The target is FAD:protein FMN transferase.

Target sequence: MGTAISLDLADDRPAAELAGLADEVFAWLRDVDARFSTYRADSEVCRFDRGELPLAGASADLRAVLERCADLWAATDGWFDAYATGGLDPSGYVKGWATQVASDRLLAAGVANHCLNAGGDVRVRGLSSTGRPWRVGIRHPWDATSTCLVLTGTDLAVATSGVYERGHHVRDPRRGAPARGLRSVTVVGADLGVADAYATAAVAMGGAGIGWLDRLAGHRHAVVTDDGRCLHSRDLPLAE

Starting binder: MSEIEKKIAKIISKAVSENEDKNKPAIDEDGEDSKLQIVFMKAYEDYIEAYVKDFKSKILYLVRYEDGKIKILERRKMR

Structure prediction before any mutation:
Amino acid sequence: MGTAISLDLADDRPAAELAGLADEVFAWLRDVDARFSTYRADSEVCRFDRGELPLAGASADLRAVLERCADLWAATDGWFDAYATGGLDPSGYVKGWATQVASDRLLAAGVANHCLNAGGDVRVRGLSSTGRPWRVGIRHPWDATSTCLVLTGTDLAVATSGVYERGHHVRDPRRGAPARGLRSVTVVGADLGVADAYATAAVAMGGAGIGWLDRLAGHRHAVVTDDGRCLHSRDLPLAE
Amino acid sequence: MSEIEKKIAKIISKAVSENEDKNKPAIDEDGEDSKLQIVFMKAYEDYIEAYVKDFKSKILYLVRYEDGKIKILERRKMR
Repeated sequence: MGTAISLDLADDRPAAELAGLADEVFAWLRDVDARFSTYRADSEVCRFDRGELPLAGASADLRAVLERCADLWAATDGWFDAYATGGLDPSGYVKGWATQVASDRLLAAGVANHCLNAGGDVRVRGLSSTGRPWRVGIRHPWDATSTCLVLTGTDLAVATSGVYERGHHVRDPRRGAPARGLRSVTVVGADLGVADAYATAAVAMGGAGIGWLDRLAGHRHAVVTDDGRCLHSRDLPLAE
Repeated sequence: MSEIEKKIAKIISKAVSENEDKNKPAIDEDGEDSKLQIVFMKAYEDYIEAYVKDFKSKILYLVRYEDGKIKILERRKMR
């Protein structure tokens, strides 16, 4: 299923200028999807994974993603593992990373007030067009029309990972088996790619992921368990 | 060490001597015999952990490299 992308640029700038920046964001996200798809045989990721593309011939973006995945593998003690299935799958990092890059580019272009939502991975900065902090809904994992929690803030990176992603069940890399115990994990931090990978790691851990998230410095979380309980850190920036 | 362990040790040793950045995740192919490729590598104080692909056998190895020796921690079937 394709990922819905929405972009709200709230700066008081000429409409044509904002439309041009929005076009650049959508073009970037499409380019990332084409290059990093594990489903397209001709993607850069698939060509690299098959040994058809040497590292020296890989794009700067692919090299950077590989380096970050190695760092995150180490930081999560192997629970975030881009090779958990025996082939390269960096998708637990890439969507958050690409969205973060788009948000950073908007900021550098002087768009200080924006909300970018790529398939439930959300980056917000500044204020909405109403002059108030952004509101970010965490969707119920079984009912996309329903919201578990609403967050509020002026600088949030909100990543959500479900146990079933991109047609595949998230795997526990230590057992070599499907992860169990958590239906979805939301991680809030400063960097959306890091938050995305941490959410994936926690899903892979299952029930033990709750305790791990509690010890994760600089990040806050919300978890929906397999039996439907919604748990969250005390300092999660809840609206209202 | 087994023959595969010796080959893996050789490519990691070469990568370490040619690359001072211990945090780099991917290392180039093992020369003109491009059957082994380091695809993740993380350096710790006393050892290195790495994933190494063997395109001939279609096995992905998770290894620990310490003092010139390799311990294979896991084997996974490559996709």

All structures here were modelled, and the binding outcomes are predictions drawn from them, not measurements.

Round 1 tried F40→Y + L60→S, and the variant was predicted to be a far weaker binder than the start. Binder F40 had rested against target A70, W73 and Y83, and binder L60 against target Y83 and G86. The variant could not be placed reliably. Making these contacts more polar may have spoiled them, though neither swap could be blamed alone.

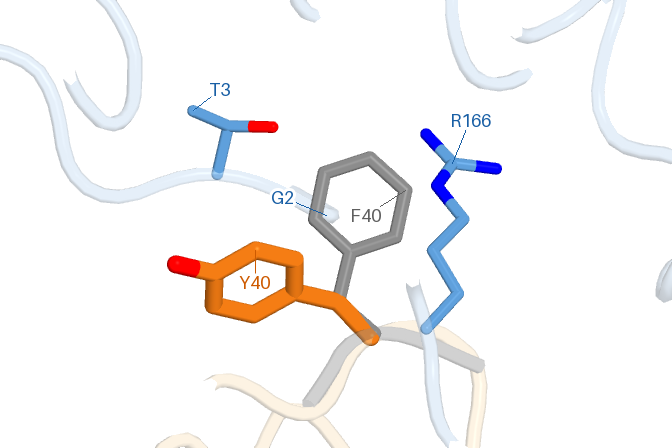
F40→Y near target G2, T3 and R166, with the old binder overlaid on the new pose (old side chain gray, new orange, target residues blue). In every panel, a dashed line is a polar contact in that particular model; the text counts only contacts that most of the models share.

In round 2, with K53→G + F55→Y, the binder was expected to grip the target worse. Binder K53 had formed a salt bridge and a backbone hydrogen bond with target D49, while binder F55 lay against target R50 and G51. Glycine cannot replace lysine's charge, a plausible cause, but the new pose was too uncertain to interpret.

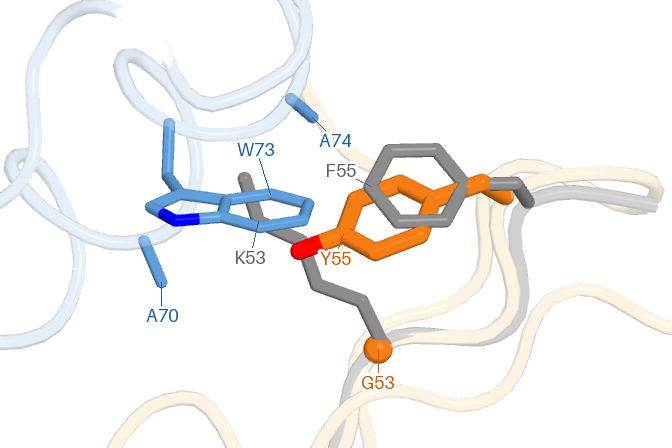
K53→G + F55→Y near target A70, W73 and A74, with the old binder overlaid on the new pose.

Round 3's F40→M produced far tighter predicted binding and became the running best. On the binder's second strand, methionine met target A70, W73 and Y83, as phenylalanine had. Its flexible chain may have let other residues settle: binder V39 gained a backbone hydrogen bond to target Y83, binder Y51 reached target W73, and binder R79 paired with target D49.

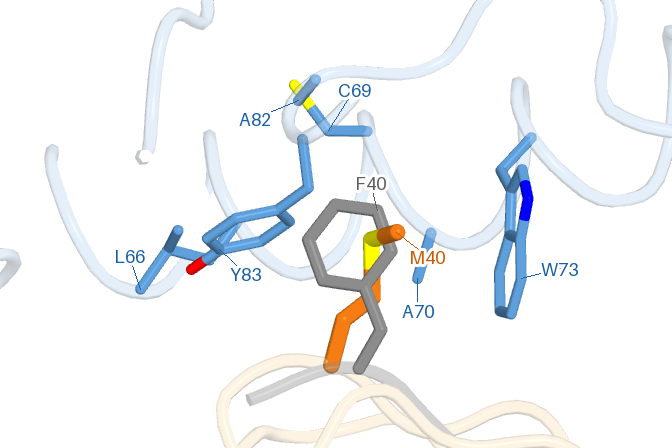
F40→M among target A70, W73 and Y83.

In round 4, K24→P + M40→E made for a far worse binder in the model. Binder K24, in a loop, had only grazed target E67, whereas binder M40 occupied a largely nonpolar patch. No dependable pose emerged. Burying a charge there is probably costly, although proline could also have distorted the loop.

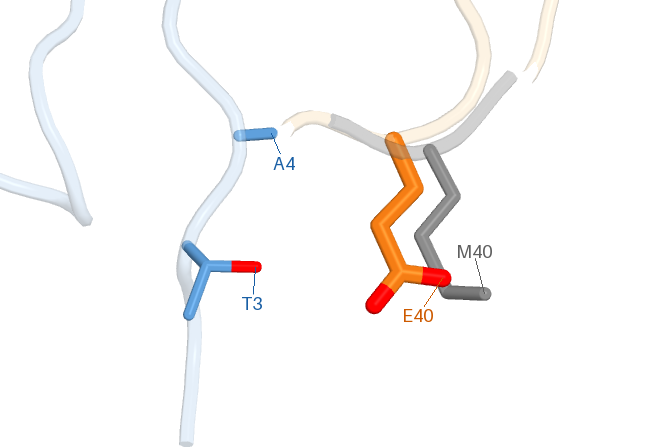
M40→E near target T3 and A4, with the old binder overlaid on the new pose.

With M40→A in round 5, the predicted interaction was severely undermined, and the binder's placement was again uncertain. Alanine is nonpolar but presumably too short to fill the space methionine took against target A70, W73 and Y83.

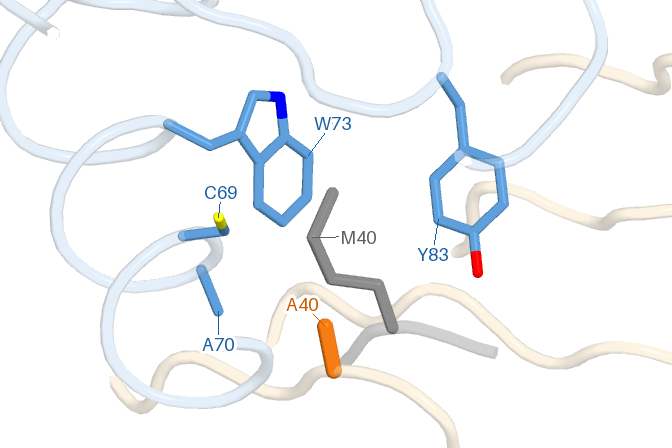
M40→A beside target C69, A70, W73 and Y83.

With I27→Q + Y51→A in round 6, computed affinity fell. Binder I27 had touched target L55 from a loop. Binder Y51, on the third strand, had lain against target W73, D81 and Y83, hydrogen-bonding to D81. Neither replacement held a contact, and the pose moved. Losing the tyrosine probably mattered, but it was not tested separately.

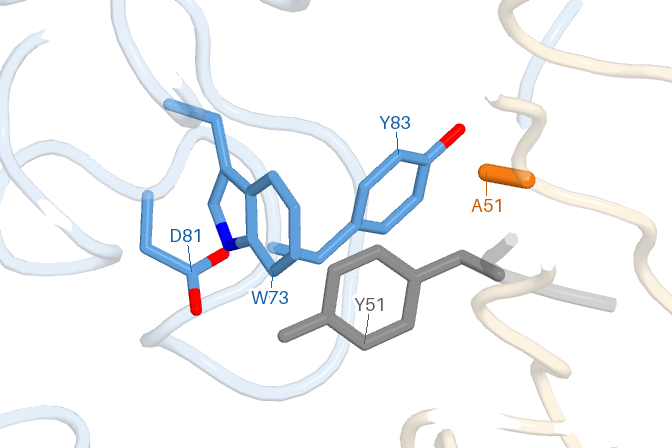
Y51→A facing target W73, D81 and Y83.

Round 7's Q37→F variant, modelled with the target, appeared a much weaker binder. On the second strand, glutamine had only brushed target F48 and G51. The new ring settled against F48, but the backbone hydrogen bond from binder V39 to target Y83 disappeared, as did binder L60's contact with target G86. The added bulk may have disturbed the fit nearby.

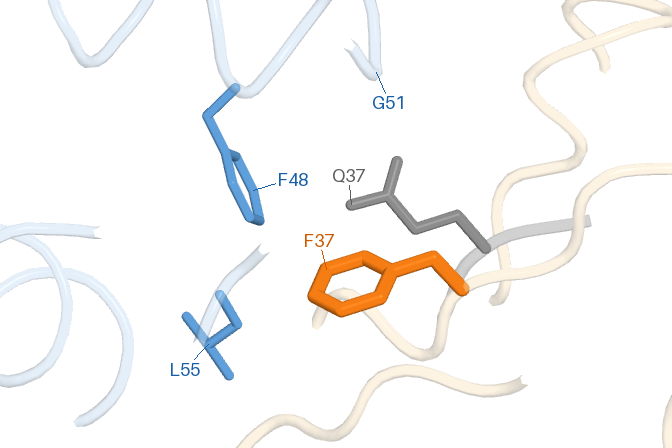
Q37→F beside target F48, G51 and L55.

In round 8, with L62→I + M78→Q, the binder was predicted to grip better, and both swaps entered the running best. On the fourth strand, isoleucine kept little of leucine's contact with target W73. Binder M78 had scarcely reached target G86, whereas glutamine lay against it and hydrogen-bonded to the backbone of target G87. An amide suits exposed loop backbone, which may explain the gain, but the credit belongs to the pair.

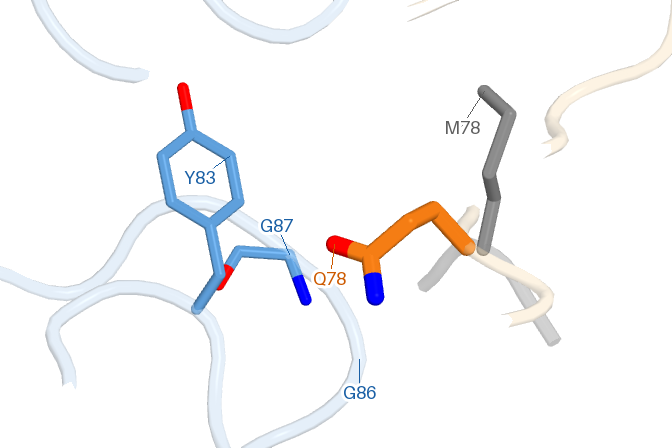
M78→Q beside target Y83, G86 and G87.

Round 9's K24→L produced tighter computed binding than the running best and was carried forward. The loop lysine had held no stable contact, while leucine nestled against target L55, L66 and E67, probably covering nonpolar surface. The pose shifted, bringing binder N23 onto target A70 and D71, although binder K42 lost its salt bridge to D71.

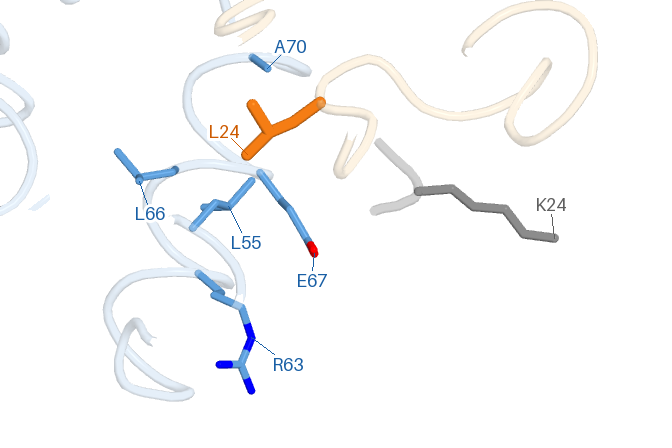
K24→L near target L55, L66 and E67, with the old binder overlaid on the new pose.

In round 10, M41→A made for a far worse predicted binder. This second-strand methionine had only skimmed target W73, and alanine skimmed target A70, so direct contacts explain little. Binder N23 and L24 both lost contacts, suggesting that M41 helped support their loop.

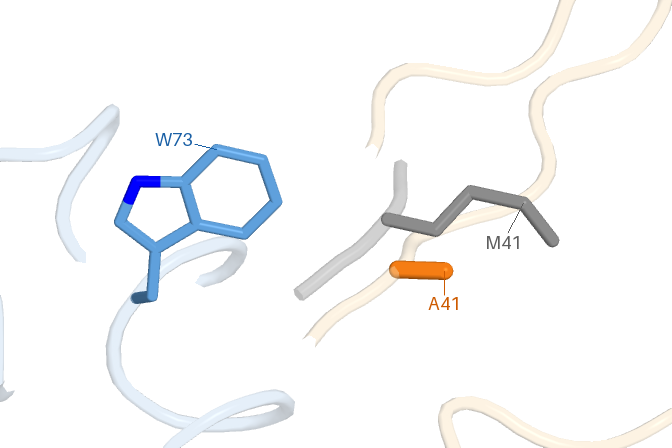
M41→A near target W73.

Round 11 brought M40→L + F55→H, and the modelled interaction was undermined. Leucine kept target A70 and W73 but lost Y83, while histidine kept target G51 but lost D49 and R50. Each covered less of the target than its predecessor, so either could have been responsible.

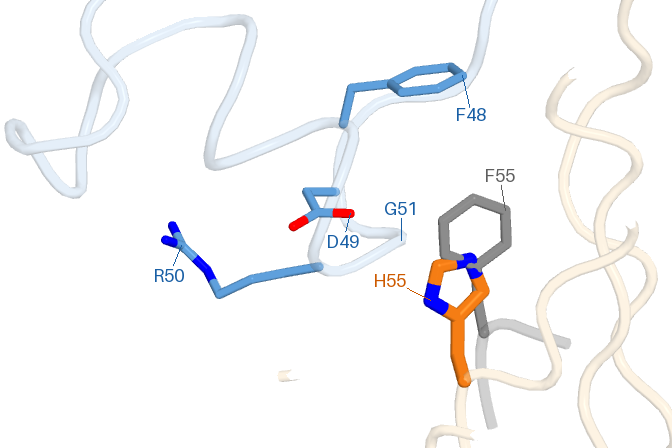
F55→H beside target F48, D49, R50 and G51.

With K42→R + Y44→I in round 12, predicted affinity fell sharply. On the second strand, arginine formed a salt bridge with target D71 but gave up lysine's contact with target W73 and its hydrogen bond to the A74 backbone. Isoleucine, lacking a hydroxyl, lost the loop tyrosine's bond to target D77. The new charge pair apparently could not compensate.

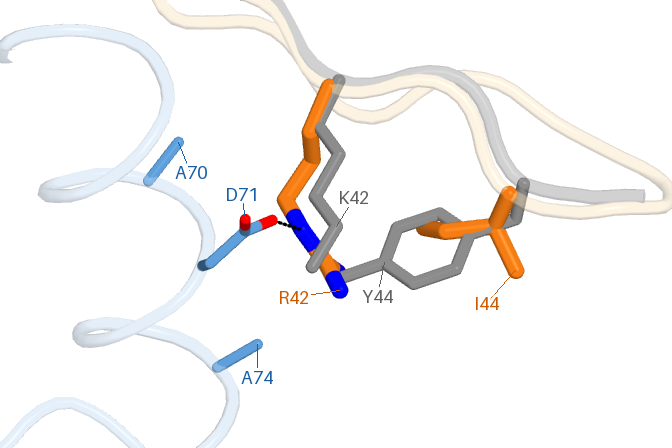
K42→R + Y44→I near target A70, D71 and A74, with the old binder overlaid on the new pose.

Round 13's R76→K + R79→E variant was modelled as a far weaker binder, with no trustworthy pose. Binder R76, on the fifth strand, had made a salt bridge with target D81 and a hydrogen bond to the Y83 backbone, a combination lysine may struggle to match. Binder R79 had bonded to target G86 through its backbone, so any harm from glutamate may have come from the reversed charge.

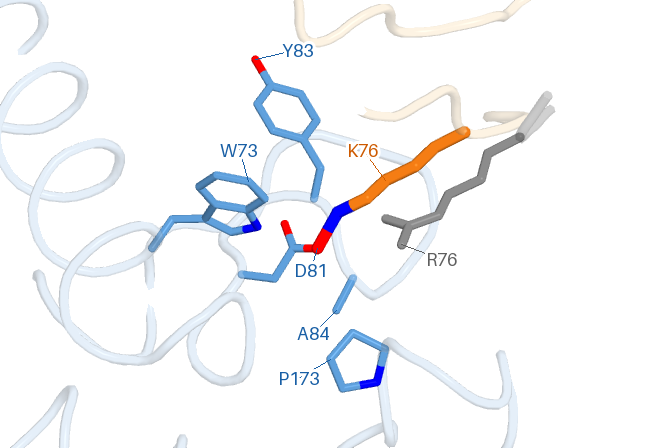
R76→K beside target W73, D81 and Y83.

In round 14, with Q78→L, the binder was expected to grip far worse. Leucine touched target Y83 and G86 but could not keep glutamine's hydrogen bond to the G87 backbone. Methionine had lacked that bond too, which suggests that this position benefits from a polar donor.

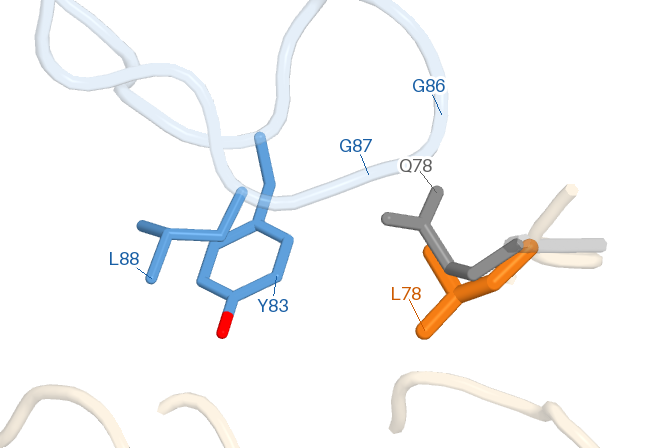
Q78→L beside target Y83, G86, G87 and L88.

Round 15's N23→D + Q37→R produced looser predicted binding. Binder N23 had sat against target A70 and hydrogen-bonded to D71, whereas aspartate ended up near target E67, where like charges probably repelled. Arginine found no lasting partner in place of glutamine's faint touch on target L55, and its share of the loss is unknown.

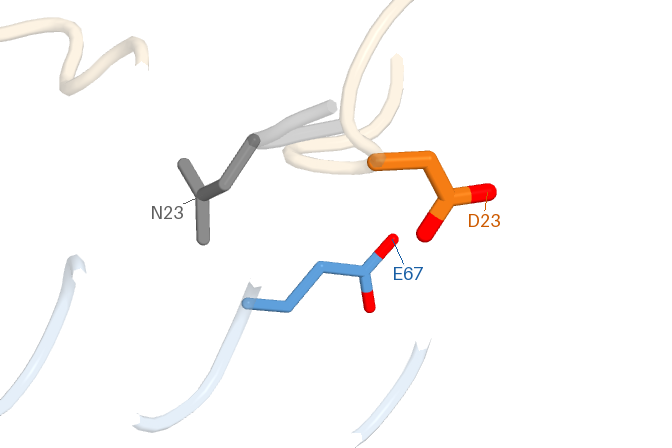
N23→D near target E67, with the old binder overlaid on the new pose.

In round 16, Q37→E made for a much worse binder in the model. Both side chains merely grazed target L55, so local contacts do not explain the result. Farther away, binder Q78 and R79 lost their hydrogen bonds to target G87 and G86.

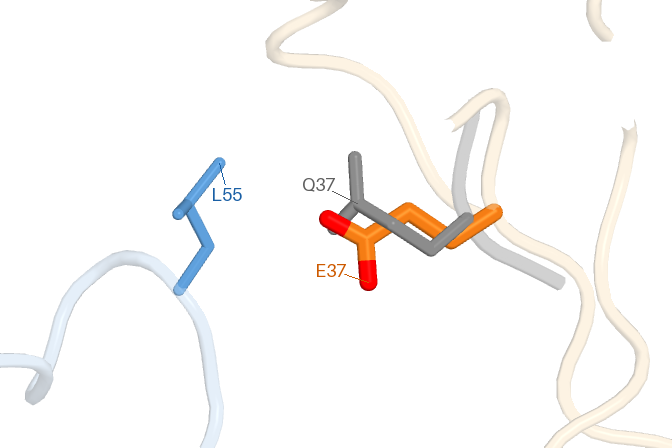
Q37→E near target L55.

With M40→Q + F55→I in round 17, the computed interaction was badly undermined. Glutamine retained target W73 but lost A70 and Y83, and isoleucine retained target R50 and G51 but lost D49. Glutamine is close to methionine in length, so its polarity may have hurt, though the effects were not separated.

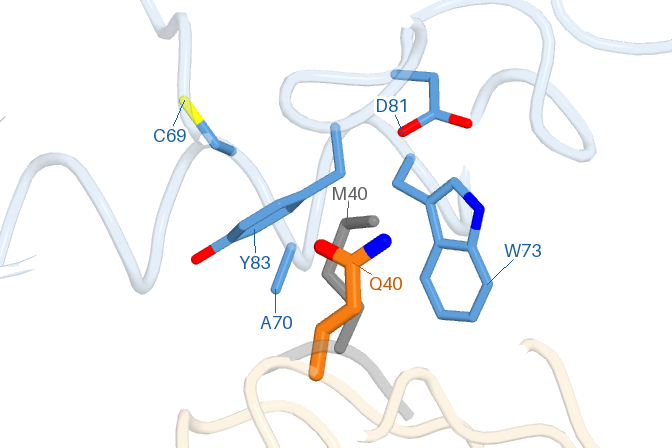
M40→Q among target A70, W73 and Y83.

With M41→G in round 18, predicted affinity fell. A glancing contact with target W73 gave way to one with A70, and binder N23 and L24 again lost contacts. This fits an indirect supporting role for methionine, but does not explain why glycine cost less than alanine.

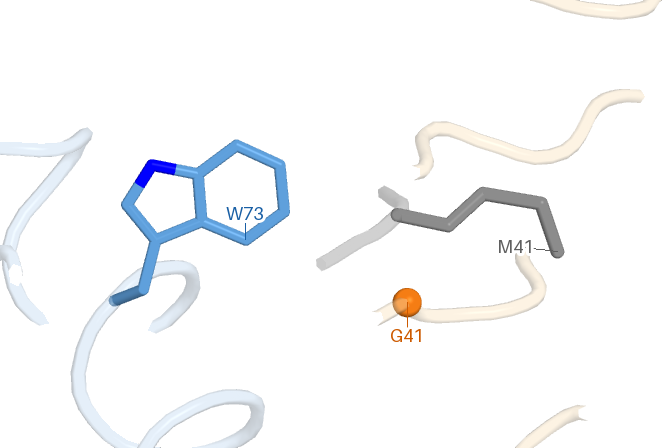
M41→G near target W73.

The best design overall came from round 9. It carried K24→L + F40→M + L62→I + M78→Q, had a confidently modelled interface, and was predicted to bind far better than the start.

Final binder: MSEIEKKIAKIISKAVSENEDKNLPAIDEDGEDSKLQIVMMKAYEDYIEAYVKDFKSKILYIVRYEDGKIKILERRKQR

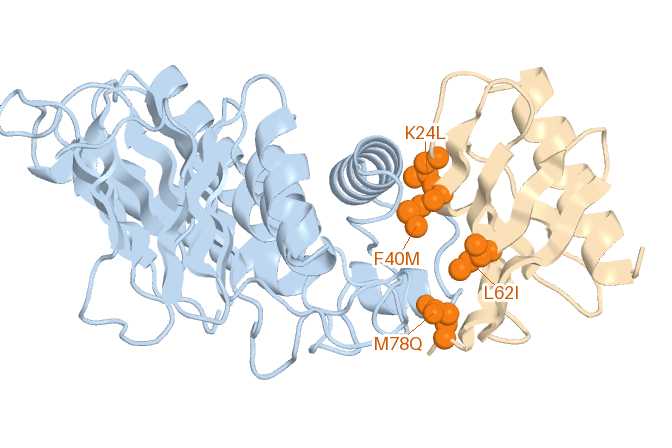
The final complex, with the target pale blue, the binder pale orange and the side chains that differ from the start as orange spheres.

The predictions favor a long, flexible, nonpolar side chain at binder position 40, against target A70, W73 and Y83, and a leucine at binder position 24, against target L55 and L66. They also favor glutamine at binder position 78, donating a hydrogen bond to the target's G87 backbone. Single swaps support each of these, and also support keeping binder M41 and Q37 despite their slight contact.

The evidence for the surrounding positions comes from paired swaps and is less certain. It favors aromatic binder residues, with Y51 at target W73, D81 and Y83, Y44 at target D77, and F55 over target D49 to G51. It also favors basic ones, with binder K53 at target D49, R76 at target D81 and K42 at the target's A74 backbone, and a neutral amide at binder position 23 facing target D71. The changes to avoid, by these predictions, are small or polar residues at binder position 40, truncation at 41, phenylalanine at 37, a nonpolar residue at 78, and added negative charge facing this already acidic surface.